Substitutions in a nanobody against ribosomal RNA large subunit methyltransferase H

The target is ribosomal RNA large subunit methyltransferase H from Eubacteriales.

Target sequence: MNIICISPLKKLDSPYAEAVREYEKRLGRYCKIKLFSTKSAPPWSPAAEILTITSGLAGAPMLSSEEFAARLAQYGLNGQTRLHFILADGPAVSENCLSLSHAQLSQPLLTVLLYEQIYRAFRIIHRHSYHK

Starting nanobody, numbered sequentially along the chain: QVQLVETGGGSVQAGDSLTLSCAASERISRFQAIGWYRQVPGKEREPVAALFIAAGVKNYADSVEGRFTISRDNAKNTMYLRMSSLKPEDTAVYYCAANLRYPDGTVVPYWGQGTQVTVSS

Modelled complex:
């Protein structure tokens, strides 16, 4: 699976940049993942799944870690090899929007939380398939 | 079946502006993303611009940044590419693209037929 994360920030500062790099390293055994700014992002692939990530948005669905893992697993079963996470810089109104918290988070912290949830999702998926 | 139809291509001089349109048979709000690609004969299609619908985020190729603007009109089910300060290097066939997520979880890309843009010195 090839995962592209797009942030509204031009640059992610310390200590958040270090945290993201650490998760990218750990995720390397499960997927290809990279963080881009809006300007530096590689071009959109029309075959790619897109998921908009937000926080503190009333009415946006929220998922448990297990539910998020099941969704990522379902993308793999459906043959989705490319996934874009778009970190929203404001209100999002799409049903393909996920909120990671009832509380509003800063963009740097939302980015790190997304990476933690992706890593946890792959750990859950690997654990379930281990006993199949 | 989603259909995308480009219009607005043509021949212009360097420095001119041109606006491409792409009429969709589906509501723009139902796509995950919309975008424009271009192709020079003998080369692969290259991305030009994208708009991620839910977030409202726009992305441009470096070669067109600051000169091109992607936009949409939901009421008309139409997406646009406003091209300004055109250069001979912008000469290509321009394609609109969109993707739609179906209830079974599959994502299907759709392409227009293409429209020629020719920029003379």
């Amino acid at each position: 699976m090839n995962i592209i994360c797009i942030s509204p920030l031009k640059k992610l500062d310390s200590p958040y940049a270090e945290a993201v790099r650490e998760y990218e390293k750990r995720l390397g055994r499960y997927c290809k993942i990279k963080l881009f700014s809006t300007k530096s992002a590689p071009p959109w692939s029309p075959a790619a799944e897109i998921l908009t990530i937000t926080s503190g948005l009333a009415g946006a669905p929220m998922l448990s870690s297990e539910e998020f893992a099941a969704r990522l697993a379902q993308y793999g079963l459906n043959g989705q090899t490319r996934l874009h996470f778009i970190l929203a810089d404001g209100p999002a109104v799409s049903e393909n929007c996920l909120s990671l918290s009832h509380a509003q988070l800063s963009q740097p912290l939302l980015t790190v939380l997304l990476y933690e949830q992706i890593y946890r999702a792959f750990r859950i998926i690997h654990r379930h398939s281990y006993h199949k | 079946q989603v259909q995308l139809v480009e219009t607005g291509g043509g021949s212009v001089q360097a420095g001119d502006s041109l606006t491409l349109s792409c009429a969709a048979s589906e509501r723009i709000s139902r796509f995950q993303a919309i975008g424009w690609y271009r192709q020079v004969p003998g080369k692969e299609r290259e991305p030009v611009a994208a708009l991620f619908i839910a977030a409202g985020v726009k992305n441009y190729a470096d070669s067109v940044e600051g000169r091109f603007t992607i936009s949409r009109d939901n009421a008309k089910n139409t997406m646009y590419l406003r091209m300004s300060s055109l250069k001979p290097e912008d000469t290509a066939v321009y394609y609109c693209a969109a993707n739609l997520r179906y209830p079974d979880g599959t994502v299907v890309p759709y392409w227009g037929q293409g429209t020629q843009v020719t920029v003379s010195s």

Every structure and effect on binding described here comes from computation, not experiment.

Round 1 tests F52Y/N59W in CDR2. The nanobody's F52 lies against target I6, W44, I50 and I86, while its N59 hydrogen bonds to the backbone of target T38. Predicted affinity rises, and this becomes the parent sequence. Y52 keeps the same hydrophobic neighbors, and W59 bonds to the backbone of target A41 and rests on P43. Tryptophan may suit this loop because it offers both a hydrogen bond donor and a broad face for proline, though either substitution could account for the gain.

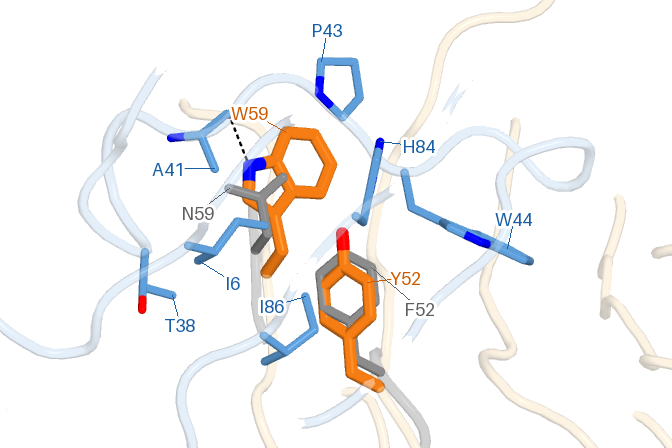
F52Y/N59W near target I6, A41, P43, W44 and I86, with old side chains gray, new ones orange and target residues blue. Each close-up shows one of several predicted models, with close polar atoms joined by dashes; the description keeps to bonds found in a majority of the models.

Round 2 tries V57W/W59L, replacing a valine that touches target I86 and the tryptophan just introduced. The pair is expected to hurt and is dropped. W57 spreads across target I6, S7, P8, T38 and I86 through A88, but L59 makes only glancing contacts and nanobody A55 loses I86. The added bulk apparently cannot repay what is lost.

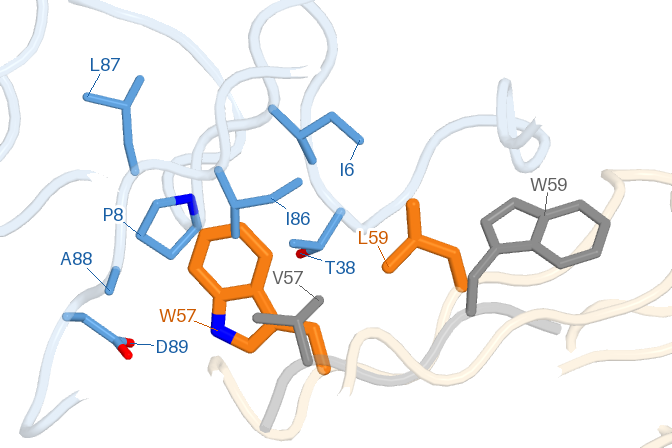
V57W/W59L beside target I6, P8, T38, I86 and A88.

Round 3 combines G35D/A97P/G105D. G35 in CDR1 grazes target W44; in CDR3, A97 sits against W44 and the backbone of G105 bonds to target N78. Predicted affinity falls sharply, and no reliable complex is modelled. A charge beside tryptophan, a backbone-constraining proline or the loss of a flexible glycine could each be responsible.

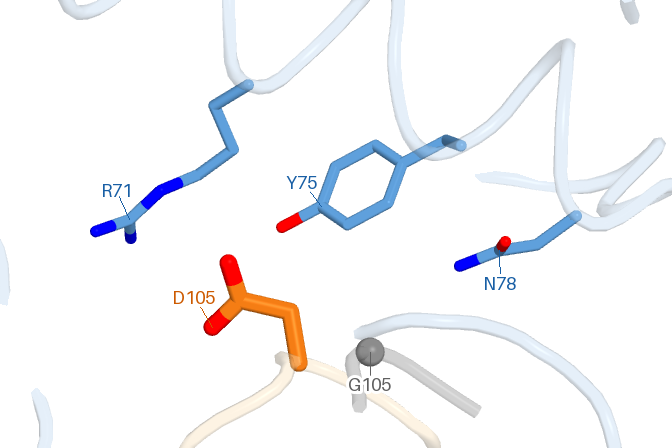
G105D with target R71, Y75 and N78.

Round 4 makes A54M/N99F. A54 in CDR2 touches target T52 and S94 and shares a backbone hydrogen bond with V93. N99 in CDR3 contacts target W44 and P46 and bonds to the backbones of P46 and A48. The expected harm is large. The nanobody's placement becomes uncertain, perhaps because one or both larger side chains crowd a close approach to the target backbone.

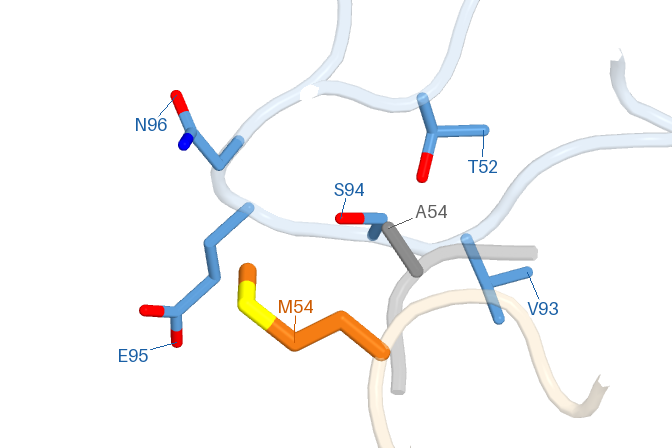
A54M near target T52, V93, S94 and N96.

In round 5, I34W/A55N alters a CDR1 residue that only brushes target W44 and a CDR2 residue that rests on target I86. Predicted affinity drops steeply. W34 gains no contact, N55 lies against target T52 and A88 instead, and nanobody Y52 loses target I6. This suggests that CDR2 is nudged off its hydrophobic patch.

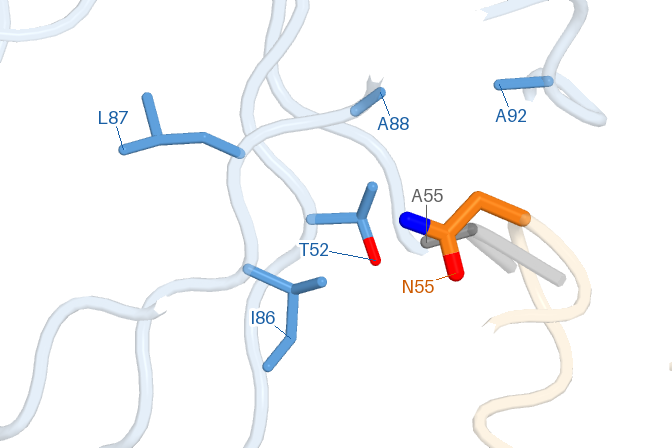
A55N among target T52, I86, A88 and A92.

Round 6 tests Q32Y/A54D. Q32 in CDR1 hydrogen bonds to target E49 and the I50 backbone and touches I50 and N96, while A54 again sits by target T52, V93 and S94. These substitutions are expected to hurt badly, and no dependable binding arrangement emerges. Tyrosine may be unable to reproduce the amide's bonds, or aspartate may be too large and charged for the alanine's site.

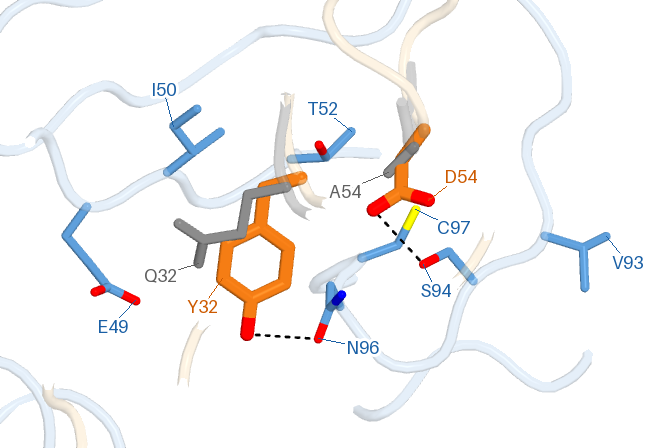
Q32Y/A54D with target E49, I50, T52, V93 and N96.

Round 7 introduces Y52D/N99T, replacing the ring amid target I6, W44, I50 and I86 and the asparagine that bonds to the target's P46 and A48 backbones. Predicted affinity plunges, with no trustworthy model of the complex. Putting a small charged group in a hydrophobic patch is a plausible cause, although threonine may contribute.

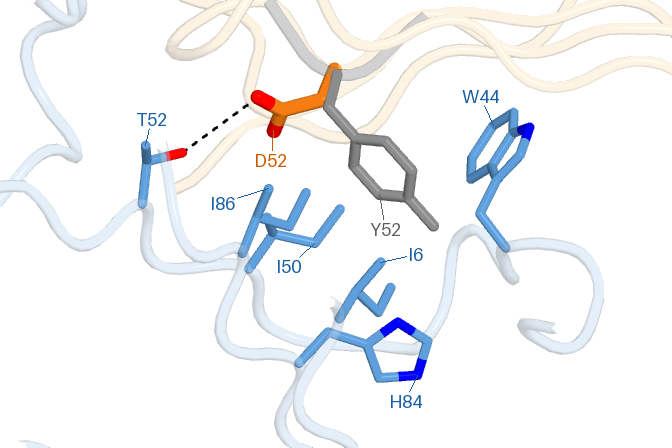
Y52D facing target I6, W44, I50, H84 and I86.

Round 8 pairs A33S/Y52H. Both original residues touch target W44, and Y52 also covers the three isoleucines. A large fall in predicted affinity follows, again without a well-defined complex. Both replacements are more polar, so the likely lesson is that the surface around W44 prefers nonpolar partners. Nanobodies from rounds 3 through 8 are all set aside.

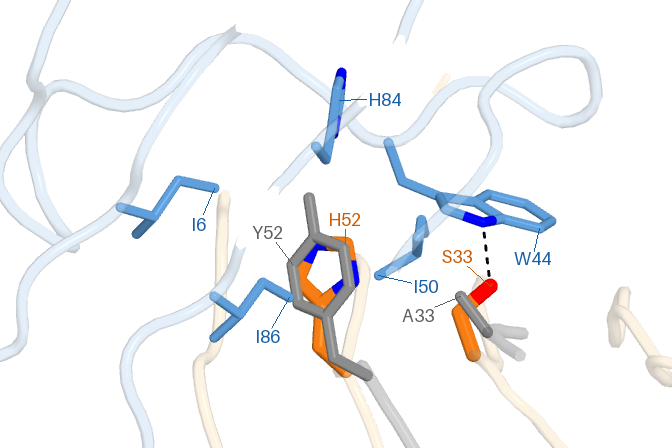
A33S/Y52H around target I6, W44, I50 and I86.

Round 9 changes CDR1 with S29N/R30N/Q32R. S29 and R30 have no lasting target contacts, whereas Q32 bonds to target E49 and I50. The combination is expected to help and becomes the parent sequence. N29 reaches target V93 and forms a backbone hydrogen bond with N96, while N30 stays free. R32 makes a salt bridge with target E49 and keeps the I50 bond, and nanobody A54 gains a backbone bond to target A92. Either the new contacts near V93 or the charge pair could explain the gain.

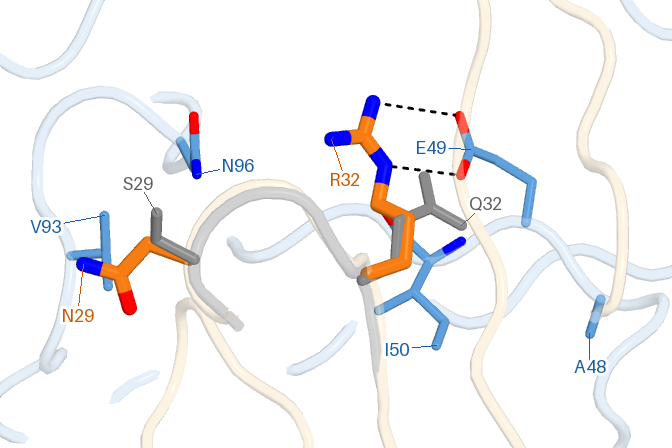
S29N/Q32R beside target E49, I50, V93 and N96.

Round 10 tries F31L/I34V, also in CDR1. F31 has no persistent target contact, and I34 just skims target W44. Predicted affinity falls a long way, so the parent sequence stays. L31 merely grazes target N96 and V34 still skims W44, which explains little. Elsewhere, nanobody A54 loses its bond to target A92, A55 moves from I86 to A88, and V57 picks up T38. The original residues may support the shape of the binding loops.

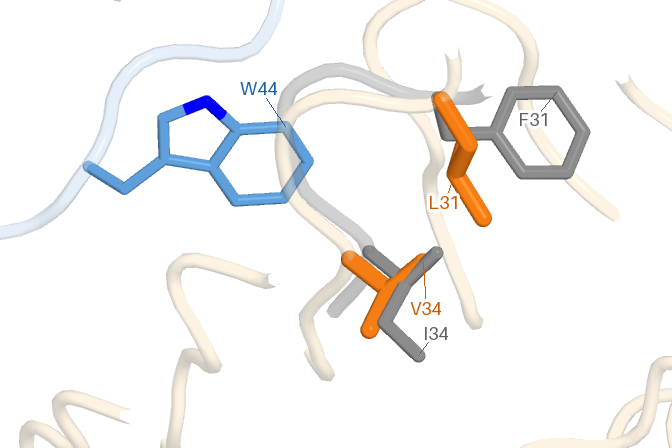
F31L/I34V with target W44.

Round 11 makes three reversions, R32Q/Y52F/W59N. R32 pairs with target E49, Y52 fills the hydrophobic patch, and W59 holds target A41 and P43. Together they are expected to hurt and are not kept. Q32 exchanges the salt bridge for a hydrogen bond, F52 misses target I6, and N59 returns to the T38 backbone. Any of these could contribute.

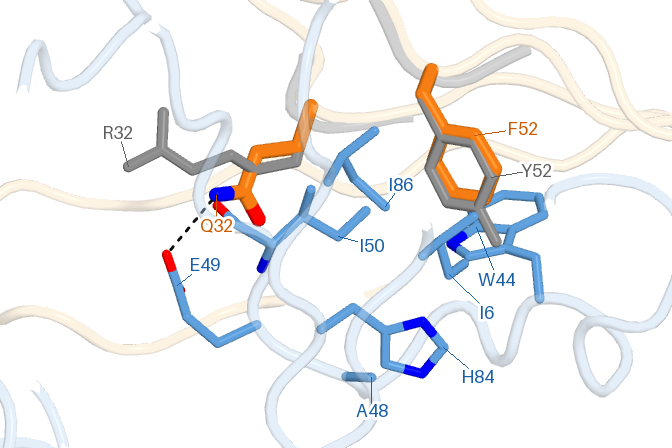
R32Q/Y52F near target I6, W44, E49, I50 and I86.

Round 12 tests Y52F/W59N alone, removing the same two aromatic side chains from the patch and the A41–P43 stretch while keeping R32. Predicted affinity falls sharply, and the parent sequence stands. F52 retains all four hydrophobic neighbors, but N59 bonds to target T38 without covering P43, and R32 loses its bond to the target I50 backbone. This supports the value of the round 1 pair. Because round 11 suffers less with glutamine at 32, it also suggests that arginine is not the source of round 9's gain.

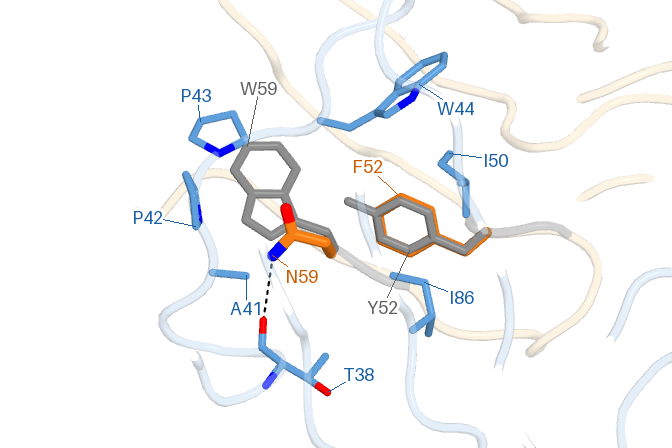
Y52F/W59N with target T38, A41, P43, W44 and I86.

Round 13 turns to CDR3 with V107M/P109F. V107 leans on target E49 and P109 on target P46. Predicted affinity declines, and neither is retained. M107 still meets E49 and F109 adds target W44, but nanobody Y37 loses P46 and Y52 loses both I6 and W44. The new ring seems to disturb established packing.

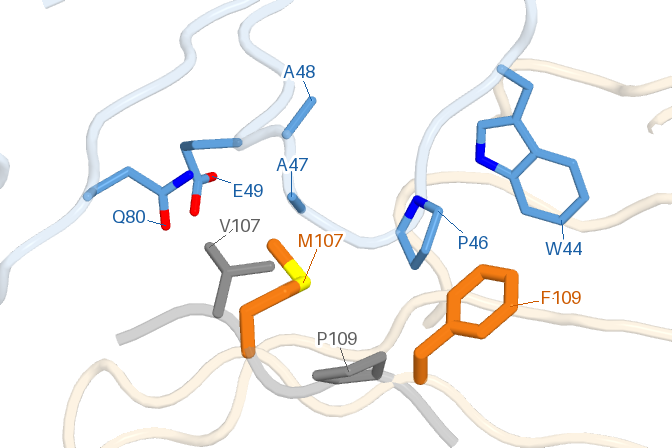
V107M/P109F beside target W44, P46, A47 and E49.

Round 14 applies R32Q/V107L to two residues that contact target E49, the arginine through a salt bridge and the valine through packing. Predicted affinity rises, giving a new parent sequence. Q32 hydrogen bonds to target E49 and the I50 backbone, L107 stays against E49, and the backbone bond to target N78 passes from nanobody D104 to G105. Leucine may fit slightly differently, but rounds 11 and 12 hint that glutamine contributes. A salt bridge need not beat a well-placed neutral hydrogen bond.

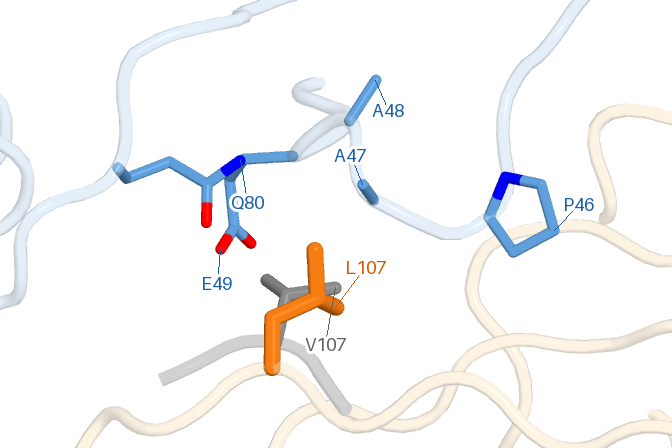
V107L near target P46, A48, E49 and Q80.

Round 15 tests N99G/R101K in CDR3. N99 touches target W44 and bonds to the P46 and A48 backbones, and R101 forms a salt bridge with target E49. Predicted affinity is essentially unchanged, so the parent sequence is kept. G99 hardly reaches P46, while K101 preserves the salt bridge and adds a bond to target Y75. Nanobody A49 and W59 gain target W44 and A97 gains P46, but Y52 loses I6 and a hydrogen bond to H84, and V57 loses I86. Gains and losses may cancel. N99's bonds thus appear replaceable, so their loss alone may not explain rounds 4 and 7.

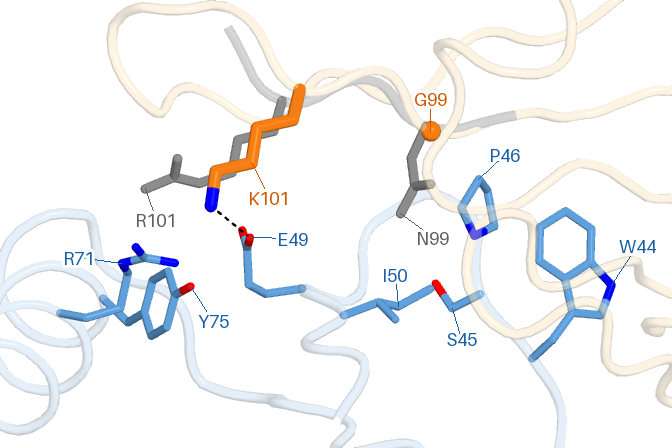
N99G/R101K with target W44, P46, E49 and Y75.

The best design is the round 14 nanobody, carrying S29N/R30N/F52Y/N59W/V107L. Its predicted affinity is far above that of the start, and its interface is confidently modelled.

Final sequence: QVQLVETGGGSVQAGDSLTLSCAASERINNFQAIGWYRQVPGKEREPVAALYIAAGVKWYADSVEGRFTISRDNAKNTMYLRMSSLKPEDTAVYYCAANLRYPDGTLVPYWGQGTQVTVSS

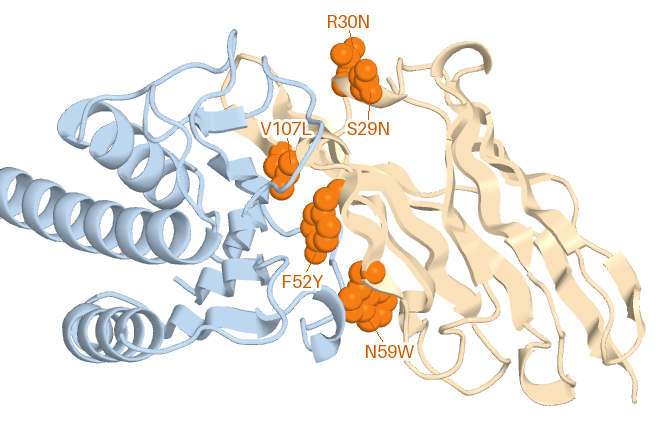
The final complex, with the target pale blue, the nanobody pale orange and side chains that differ from the start as orange spheres.

The predictions favor a binder that encloses the target's P43–P46 loop and covers the neighboring strands. Target W44 and P46 take small nonpolar partners at nanobody A33, A50, A97 and P109, along with framework Y37 and W111. Tyrosine at nanobody position 52 covers target I6, W44, I50 and I86 and bonds to H84, while tryptophan at 59 engages A41 and P43. Target E49 is served by a neutral amide at nanobody position 32, a positive charge at 101 and leucine at 107, and nanobody N29 and A54 secure the edge near target V93 and N96.

Since the substitutions come in groups, the cautions are inferences. The predictions favor keeping nanobody positions 54 and 55 small, preserving F31 and I34 despite their scant contacts, avoiding charged or more polar replacements at 33 and 52, and avoiding bulk at 57 or 109 that displaces existing contacts.